Scientist: The target is the ferrous iron transporter FeoA-like domain-containing protein from Bacillota: MVELSKLKAGEKGKIVSVFLPEETAFRLRILGFSQGREITLLKRSFFSRTFLVATEDGRVGLRRKTAEKILLSAENGSVSGAE

The starting antibody Fv, numbered sequentially along each chain, is: VH: QVQLQQSGAELVKPGASVKLSCKASGYTFTSYEIYWVKQRPGQGLEWIGEIDPLVGMTNFNEKFKSKATLTVDKSSSTAYMQLSSLTSEDSAVYYCTRFNPYQYWGQGTLVTVSA VL: DIQMTQSPASLSVSVGETVTITCRASENNKKYFAWYQQKQGKSPQLLVYAGGKLADGVPSRFSGSGSGTQYSLKINSLQSEDFGSYYCQHGSPDSITFGGGTKLEIK

Structure prediction before any mutation:
Amino acid sequence: MVELSKLKAGEKGKIVSVFLPEETAFRLRILGFSQGREITLLKRSFFSRTFLVATEDGRVGLRRKTAEKILLSAENGSVSGAE
Amino acid sequence: QVQLQQSGAELVKPGASVKLSCKASGYTFTSYEIYWVKQRPGQGLEWIGEIDPLVGMTNFNEKFKSKATLTVDKSSSTAYMQLSSLTSEDSAVYYCTRFNPYQYWGQGTLVTVSA
Amino acid sequence: DIQMTQSPASLSVSVGETVTITCRASENNKKYFAWYQQKQGKSPQLLVYAGGKLADGVPSRFSGSGSGTQYSLKINSLQSEDFGSYYCQHGSPDSITFGGGTKLEIK
Repeated sequence: MVELSKLKAGEKGKIVSVFLPEETAFRLRILGFSQGREITLLKRSFFSRTFLVATEDGRVGLRRKTAEKILLSAENGSVSGAE
Repeated sequence: QVQLQQSGAELVKPGASVKLSCKASGYTFTSYEIYWVKQRPGQGLEWIGEIDPLVGMTNFNEKFKSKATLTVDKSSSTAYMQLSSLTSEDSAVYYCTRFNPYQYWGQGTLVTVSA
Repeated sequence: DIQMTQSPASLSVSVGETVTITCRASENNKKYFAWYQQKQGKSPQLLVYAGGKLADGVPSRFSGSGSGTQYSLKINSLQSEDFGSYYCQHGSPDSITFGGGTKLEIK
């Protein structure tokens, strides 16, 4: 399992859990962060403070603090960026 | 080839607002965040905030949340920062910058707040 | 909120000397730690990022090191073009913070 904040741009994963207060977790589920849903990390800011994520329902910007609390089952074959 | 061209110096009165611009060229504007930095004369650097030009998501230094508003115009590849309720503490050079994959800085815009 | 303490605030040295500038952060986040150089009248320029990687075009006489809450920028064999101000910078989930700066002057 891997934190969303540790994905590289282009990598995908399926939501395993969201370790955030229920009100926040509920809002994230509405945005497409339900258990078993696939997400793709589209990009991250230079200092990795923000993460742009594609879900089945659209694109969502997350702060690092939030992205660190979303656990995924990472998938092989993700597109990797240059170092 | 990558360039961030900032708007010219501003002389403004206390209590007014000012809108600074940062026009990007030489790259795909929506692919990289724009960061804004304040530097008062003879002093250090302060991060103001950042904006993701694709989706408009912003992050601010808490100190500047009520002072600064960040926007973009995708069609002109231009980022904007509006500073409100100006005081003498807002007199500074303001930079826009982009860091990925290479660092680029605008030339800075001097804002002088004077009665 | 990250608290940053950068030292020294100013330093007077001669060409050819070795200089070390230190920065202490209240939080360990090496991946998001950086150093900048600013010459008089110019925009800041990135020197070192991710706790030790040199930015493109930066001479190898510059090196960054550190772990935990303490980080250093070292300039070996100082050159005349190296005089100016230096800033550390730390990122956290909530904020990006610069150190207070170090002015490096010719002795």

Colleague: Every structure and binding effect here is computed, not measured.

Scientist: Is the variant with VH F99Y, VH N100D and VL D94Y a gain or a loss for binding?

Colleague: Seemingly a wash in the predictions, so the starting design remains the incumbent. That design has no reliable pose to compare against. In the variant's CDR-H3, VH Y99 lies against target F46 and F47, and VH D100 against F46. In CDR-L3, VL Y94 touches target R64 and hydrogen-bonds to E68. These contacts bring no clear advantage.

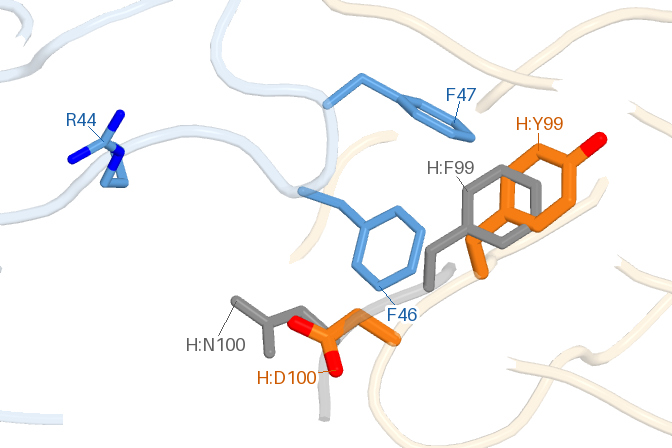
VH F99Y and N100D near target R44, F46 and F47, with old side chains gray, new ones orange and target residues blue. The close-ups each come from a single predicted structure, whose polar contacts are dashed; a bond that most other predictions lack is treated as absent in the text.

Scientist: Would a variant with VH E33T, VL Y32W and VL I96F outcompete the incumbent?

Colleague: No, it is predicted to lose. It removes a CDR-H1 acid and enlarges side chains in CDR-L1 and CDR-L3, but neither design settles into a trustworthy pose, so contacts cannot explain the loss.

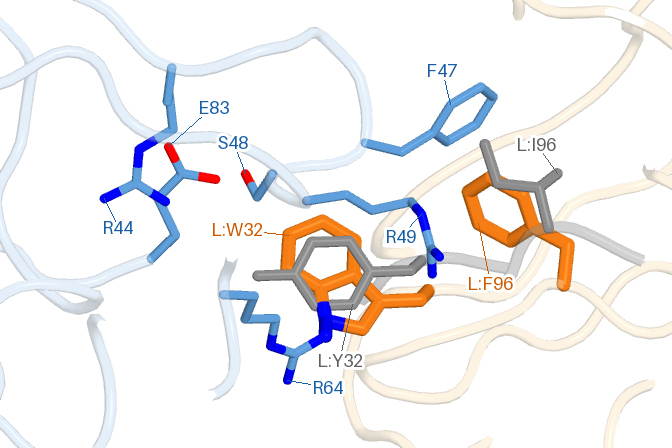
VL Y32W and I96F with target F47, S48, R49 and R64.

Scientist: With VL N29T, S92P and I96N, does the binder become less sticky?

Colleague: Yes, less sticky in the model. Proline restricts the CDR-L3 backbone and asparagine replaces a hydrophobic side chain, though the placement stays too uncertain to blame either.

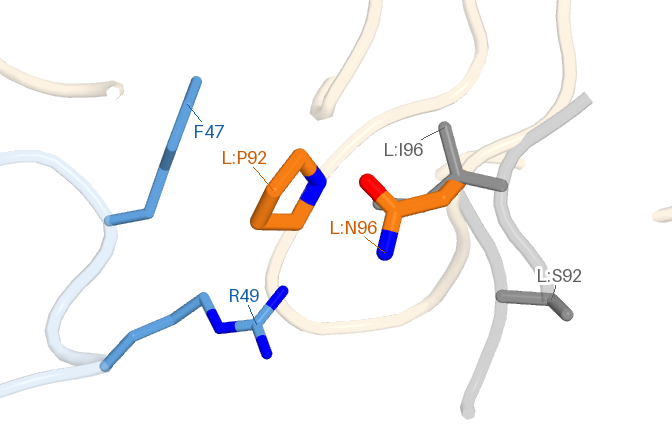
VL S92P and I96N near target F47 and R49, with the old binder overlaid on the new pose.

Scientist: VH F99W, VL K31F and VL G91L: good idea or bad idea for binding?

Colleague: Bad idea; predicted binding drops. All three add hydrophobic bulk to the loops, yet no dependable binding arrangement emerges.

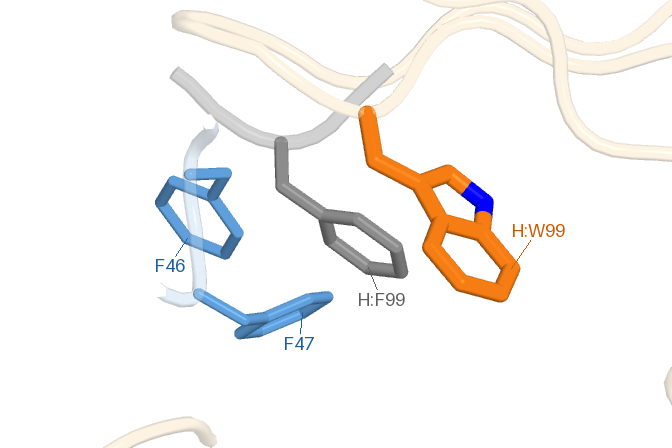
VH F99W beside target F46 and F47.

Scientist: True or false: the variant with VH F99Y, VL K53Y and VL G91L binds less tightly than the incumbent.

Colleague: True, as computed, and the pose remains unresolved. VL G91L has now appeared in two losses, which may mean that position has little room, but its companions could be responsible.

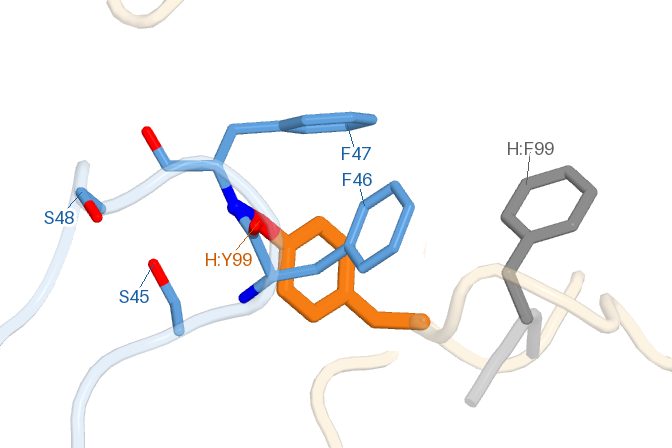
VH F99Y near target S45 through S48, with the old binder overlaid on the new pose.

Scientist: Is pairing VH Y32H with VH F99Y a gain or a loss?

Colleague: Apparently neither; predicted binding is about level, and the incumbent stays. Both substitutions keep an aromatic ring while making it more polar, and no convincing pose results.

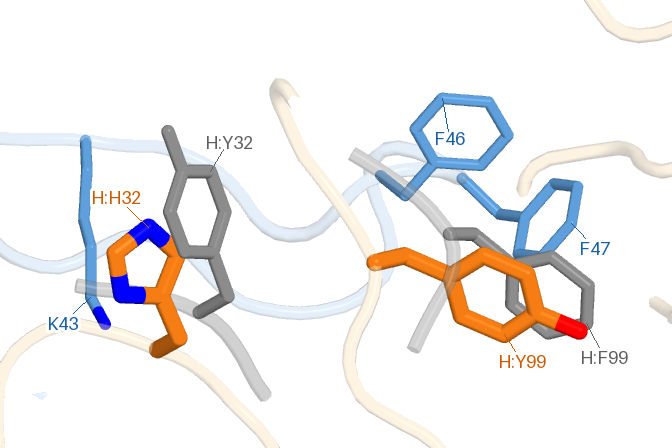
VH F99Y and Y32H with target K43, F46 and F47.

Scientist: Would VH Y35S with VL I96R outcompete the incumbent?

Colleague: No, the model expects it to lose. CDR-H1 gives up a ring and CDR-L3 trades a hydrophobic residue for a positive charge. Without a credible pose, the cause stays open.

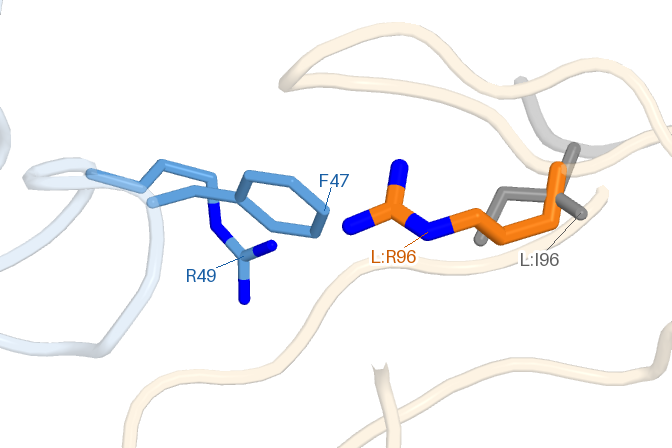
VL I96R near target F47 and R49, with the old binder overlaid on the new pose.

Scientist: Do VH E33S, VL Y32D and VL S92D make the binder less sticky?

Colleague: Yes, the prediction is weaker binding. One acid leaves VH and two enter VL, one replacing an aromatic ring. The docking is still too uncertain to say what hurts.

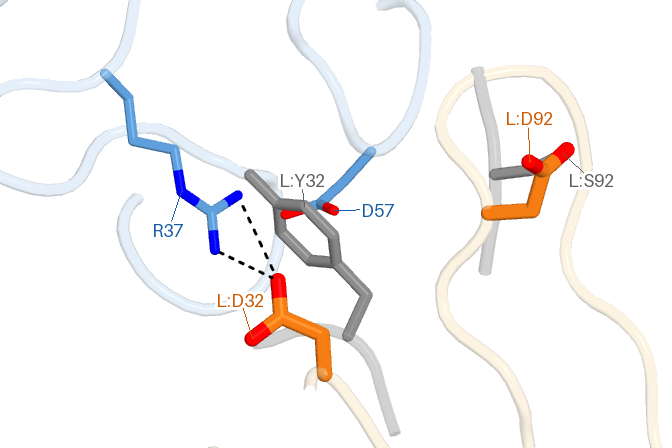
VL Y32D and S92D with target R37 and D57, with the old binder overlaid on the new pose.

Scientist: VH T58P with VL I96L: good idea or bad?

Colleague: Good idea; predicted affinity rises sharply, and this becomes the incumbent. A defined pose now appears. In CDR-H2, the backbone of VH P58 hydrogen-bonds to target R63, while VL L96 rests against target F47. Proline may hold its backbone in a useful shape, and leucine may fit the ring better than isoleucine, which branches nearer the backbone. Their contributions cannot be separated.

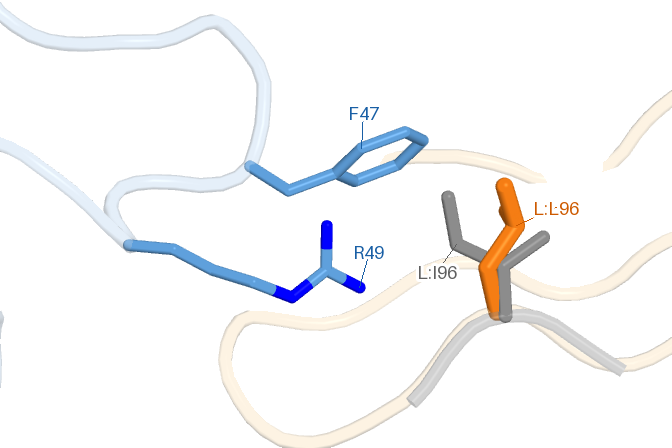
VL I96L near target F47 and R49, with the old binder overlaid on the new pose.

Scientist: True or false: adding VH D52E, VH F99L and VL P93S loosens binding.

Colleague: False; it is predicted to bind more tightly, and all three carry forward. In CDR-H2, VH E52 keeps the aspartate's salt bridge to target K43 and, perhaps through its longer reach, also packs against K43 and T50. VH L99 covers target F46 and F47 as phenylalanine did. VL S93 retains the backbone hydrogen bond to target R49 and the contact with R64, and adds K65. Elsewhere, VH L54 and V55 gain contact with target R59, while VL Y32 loses F46.

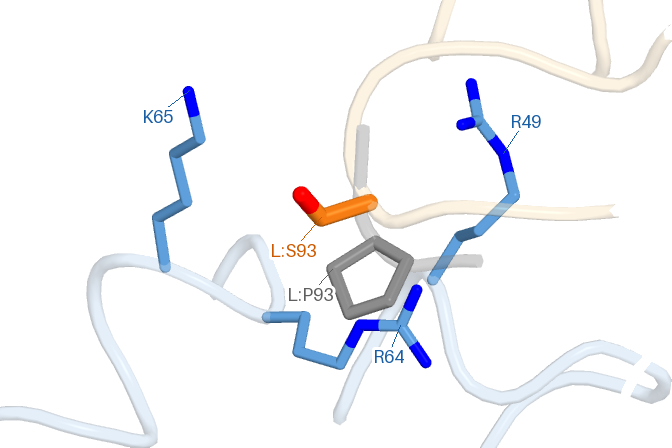
VL P93S near target R49, R64 and K65, with the old binder overlaid on the new pose.

Scientist: Are VH T30W and VL Y32R together a gain or a loss?

Colleague: A large predicted loss, and the pose becomes unreliable. VH T30, in CDR-H1, only grazes target K43, whereas VL Y32 lies against target F47 and S48 and hydrogen-bonds to R64. Replacing that ring with a positive charge near an arginine is the likelier problem, though the tryptophan could contribute.

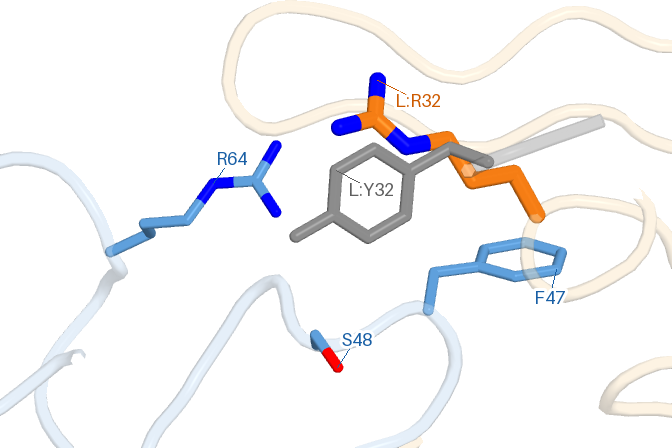
VL Y32R with target F47, S48 and R64.

Scientist: Would the variant with VH Y35F, L54S and N59Y outcompete the incumbent?

Colleague: No, it is expected to fall behind. VH F35 preserves the packing on target F46 and F47, but the small VH S54 scarcely reaches target R59, which leucine covered. VH Y59, also in CDR-H2, packs against target R49 and R63 but gives up asparagine's hydrogen bonds to T50, R63 and the R49 backbone. Either change in that loop could be costly.

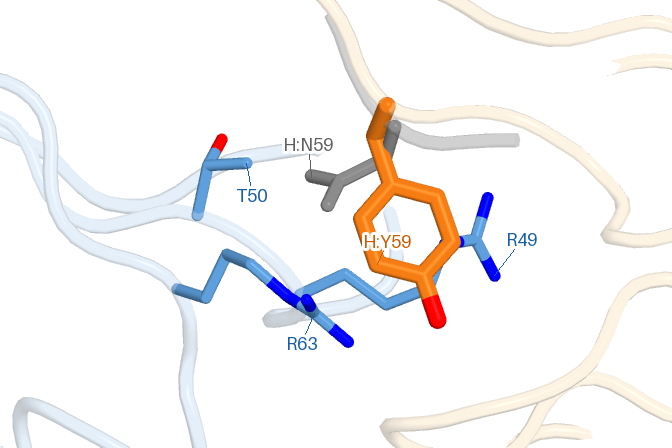
VH N59Y with target R49, T50 and R63.

Scientist: With VL S92F, D94S and L96I, does the binder become less sticky?

Colleague: Yes, far less sticky by prediction. VL F92 loses serine's backbone hydrogen bond to target R49, VL S94 cannot keep aspartate's salt bridge to K65, and VL I96 touches R49 but no longer F47. New VH contacts with target F46, F47 and R49 apparently cannot make up for the weakened CDR-L3 grip.

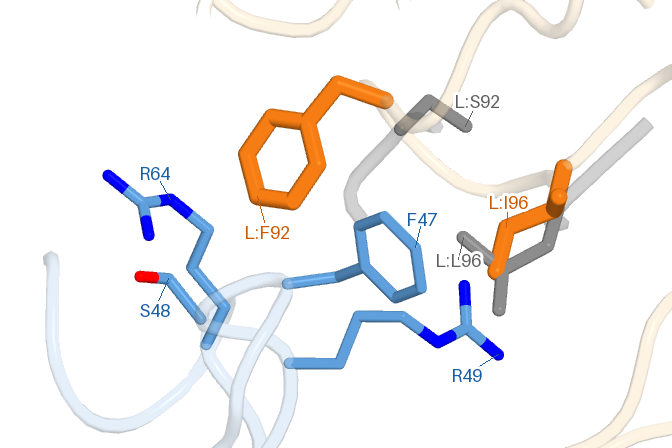
VL L96I and S92F with target F47, S48, R49 and R64.

Scientist: VH Y32V, Y35M and P58L: good idea or bad?

Colleague: Bad idea; computed binding drops steeply. VH position 32 only brushes target K43 either way. VH M35 makes no lasting contact where tyrosine packed against target F46 and F47, suggesting that a ring matters there. VH L58 keeps the backbone bond to target R63, but nearby VH E52 and V55 lose packing on T50 and R59, so removing proline may matter too.

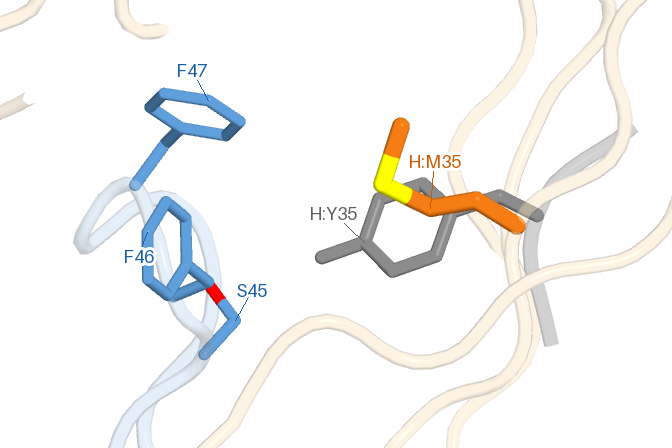
VH Y35M with target S45, F46 and F47.

Scientist: True or false: VH L99T with VL S93G binds less tightly than the incumbent.

Colleague: True, much less tightly in the model. The smaller, more polar VH T99 keeps target F46 but loses F47. VL G93 makes backbone hydrogen bonds to target R49 and R64, yet loses serine's packing on R64 and K65. Even with a new salt bridge from VH E33 to target K43, the added polar contacts seem a poor exchange for that packing.

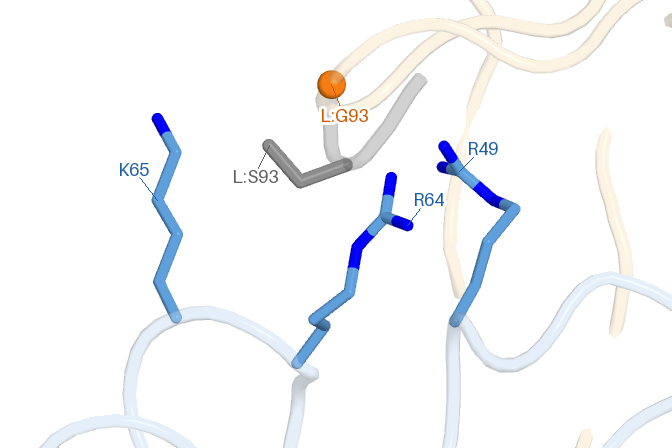
VL S93G with target R49, R64 and K65.

Scientist: Do VL S92Y, S93H and D94W amount to a gain or a loss?

Colleague: A heavy loss, by prediction. VL Y92 drops the backbone bond to target R49, and VL H93, which also loses its bond to R49, only skims K65 and E68. VL W94 bonds to target R49 through its backbone and lies against K65, but the salt bridge is gone. This stretch of CDR-L3 probably needs small, polar residues to sit close.

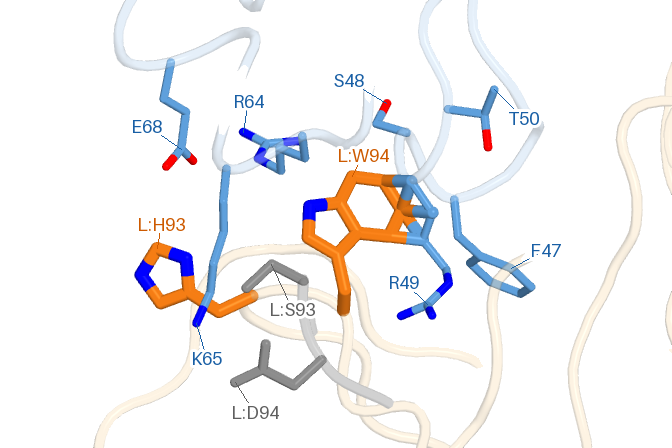
VL S93H and D94W with target F47 through T50, R64, K65 and E68.

Scientist: Would VH L54E, VH N59Y and VL Q89R outcompete the incumbent?

Colleague: Yes, the prediction puts this variant ahead, and it takes over. VH E54 keeps leucine's packing on target R59, adds L52 and forms a salt bridge with R59. That is the most plausible source of the gain, since glutamate offers both length and a complementary charge. VH Y59 again trades hydrogen bonds away and keeps packing on target R49; having appeared in a loss and a gain, its own effect is unclear. VL R89, in CDR-L3, makes only glancing contact, as glutamine did. VL Y32 also regains target F46 and hydrogen-bonds to its backbone.

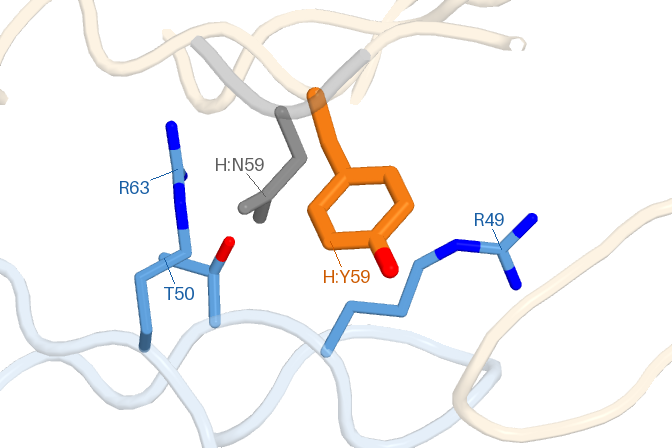
VH N59Y beside target R49, T50 and R63.

Scientist: With VH N100D, VL G91N and VL L96F, does the binder become less sticky?

Colleague: Yes, predicted binding falls a long way. VH D100 still touches target F46, and VL F96 still touches F47. VL N91 even adds packing on target F47 and a hydrogen bond to R49, where glycine hardly made contact. The contacts do not explain the loss; crowding, or a charge beside a hydrophobic ring, is only a guess.

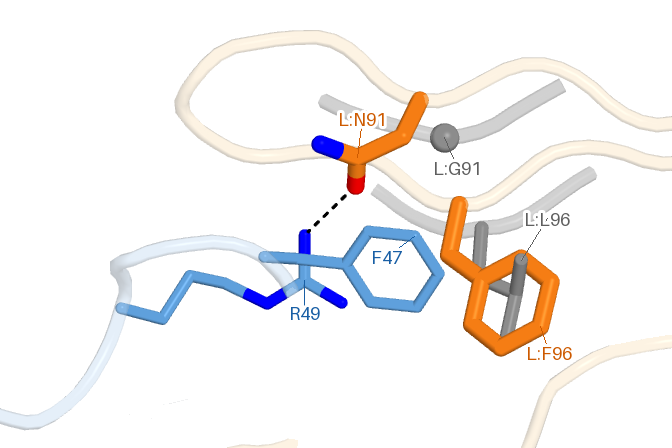
VL L96F and G91N with target F47 and R49.

Scientist: Which design comes out best overall?

Colleague: The one carrying VH D52E, L54E, P58 in place of T58, N59Y and F99L, with VL Q89R, P93S and I96L. It has a confidently modelled interface and is predicted to bind far better than the start.

Its sequence is: VH: QVQLQQSGAELVKPGASVKLSCKASGYTFTSYEIYWVKQRPGQGLEWIGEIEPEVGMPYFNEKFKSKATLTVDKSSSTAYMQLSSLTSEDSAVYYCTRLNPYQYWGQGTLVTVSA VL: DIQMTQSPASLSVSVGETVTITCRASENNKKYFAWYQQKQGKSPQLLVYAGGKLADGVPSRFSGSGSGTQYSLKINSLQSEDFGSYYCRHGSSDSLTFGGGTKLEIK

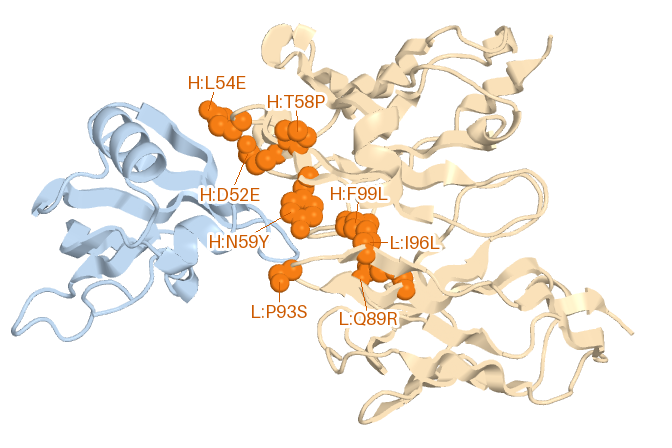
The whole final complex, with the target pale blue, the binder pale orange and side chains that differ from the start as orange spheres.

Scientist: What does this target want from a binder?

Colleague: The predictions favor hydrophobic cover for its F46 and F47 loop, with acids facing the surrounding basic residues. The cover comes from rings at VH Y35 and VL Y32 and leucines at VH 99 and VL 96, with neutral VH N100 alongside. VH E33 and E52 pair with target K43, VH E50 with R49, VH E54 with R59, and VL D94, in the final design, with R64.

They also favor small serines at VL 92, 93 and 95, which hydrogen-bond to target R49 or R64. VH W47 and Y59 pack against target R49, while VH V55, M57 and P58 follow the target strand from R59 to R63.

They disfavor bulky residues at VL 91 through 94, replacing VL L96, removing the rings at VH 35 or VL 32, and shrinking VH L99 to threonine. Since substitutions always come in groups here, these preferences are inferences about each position.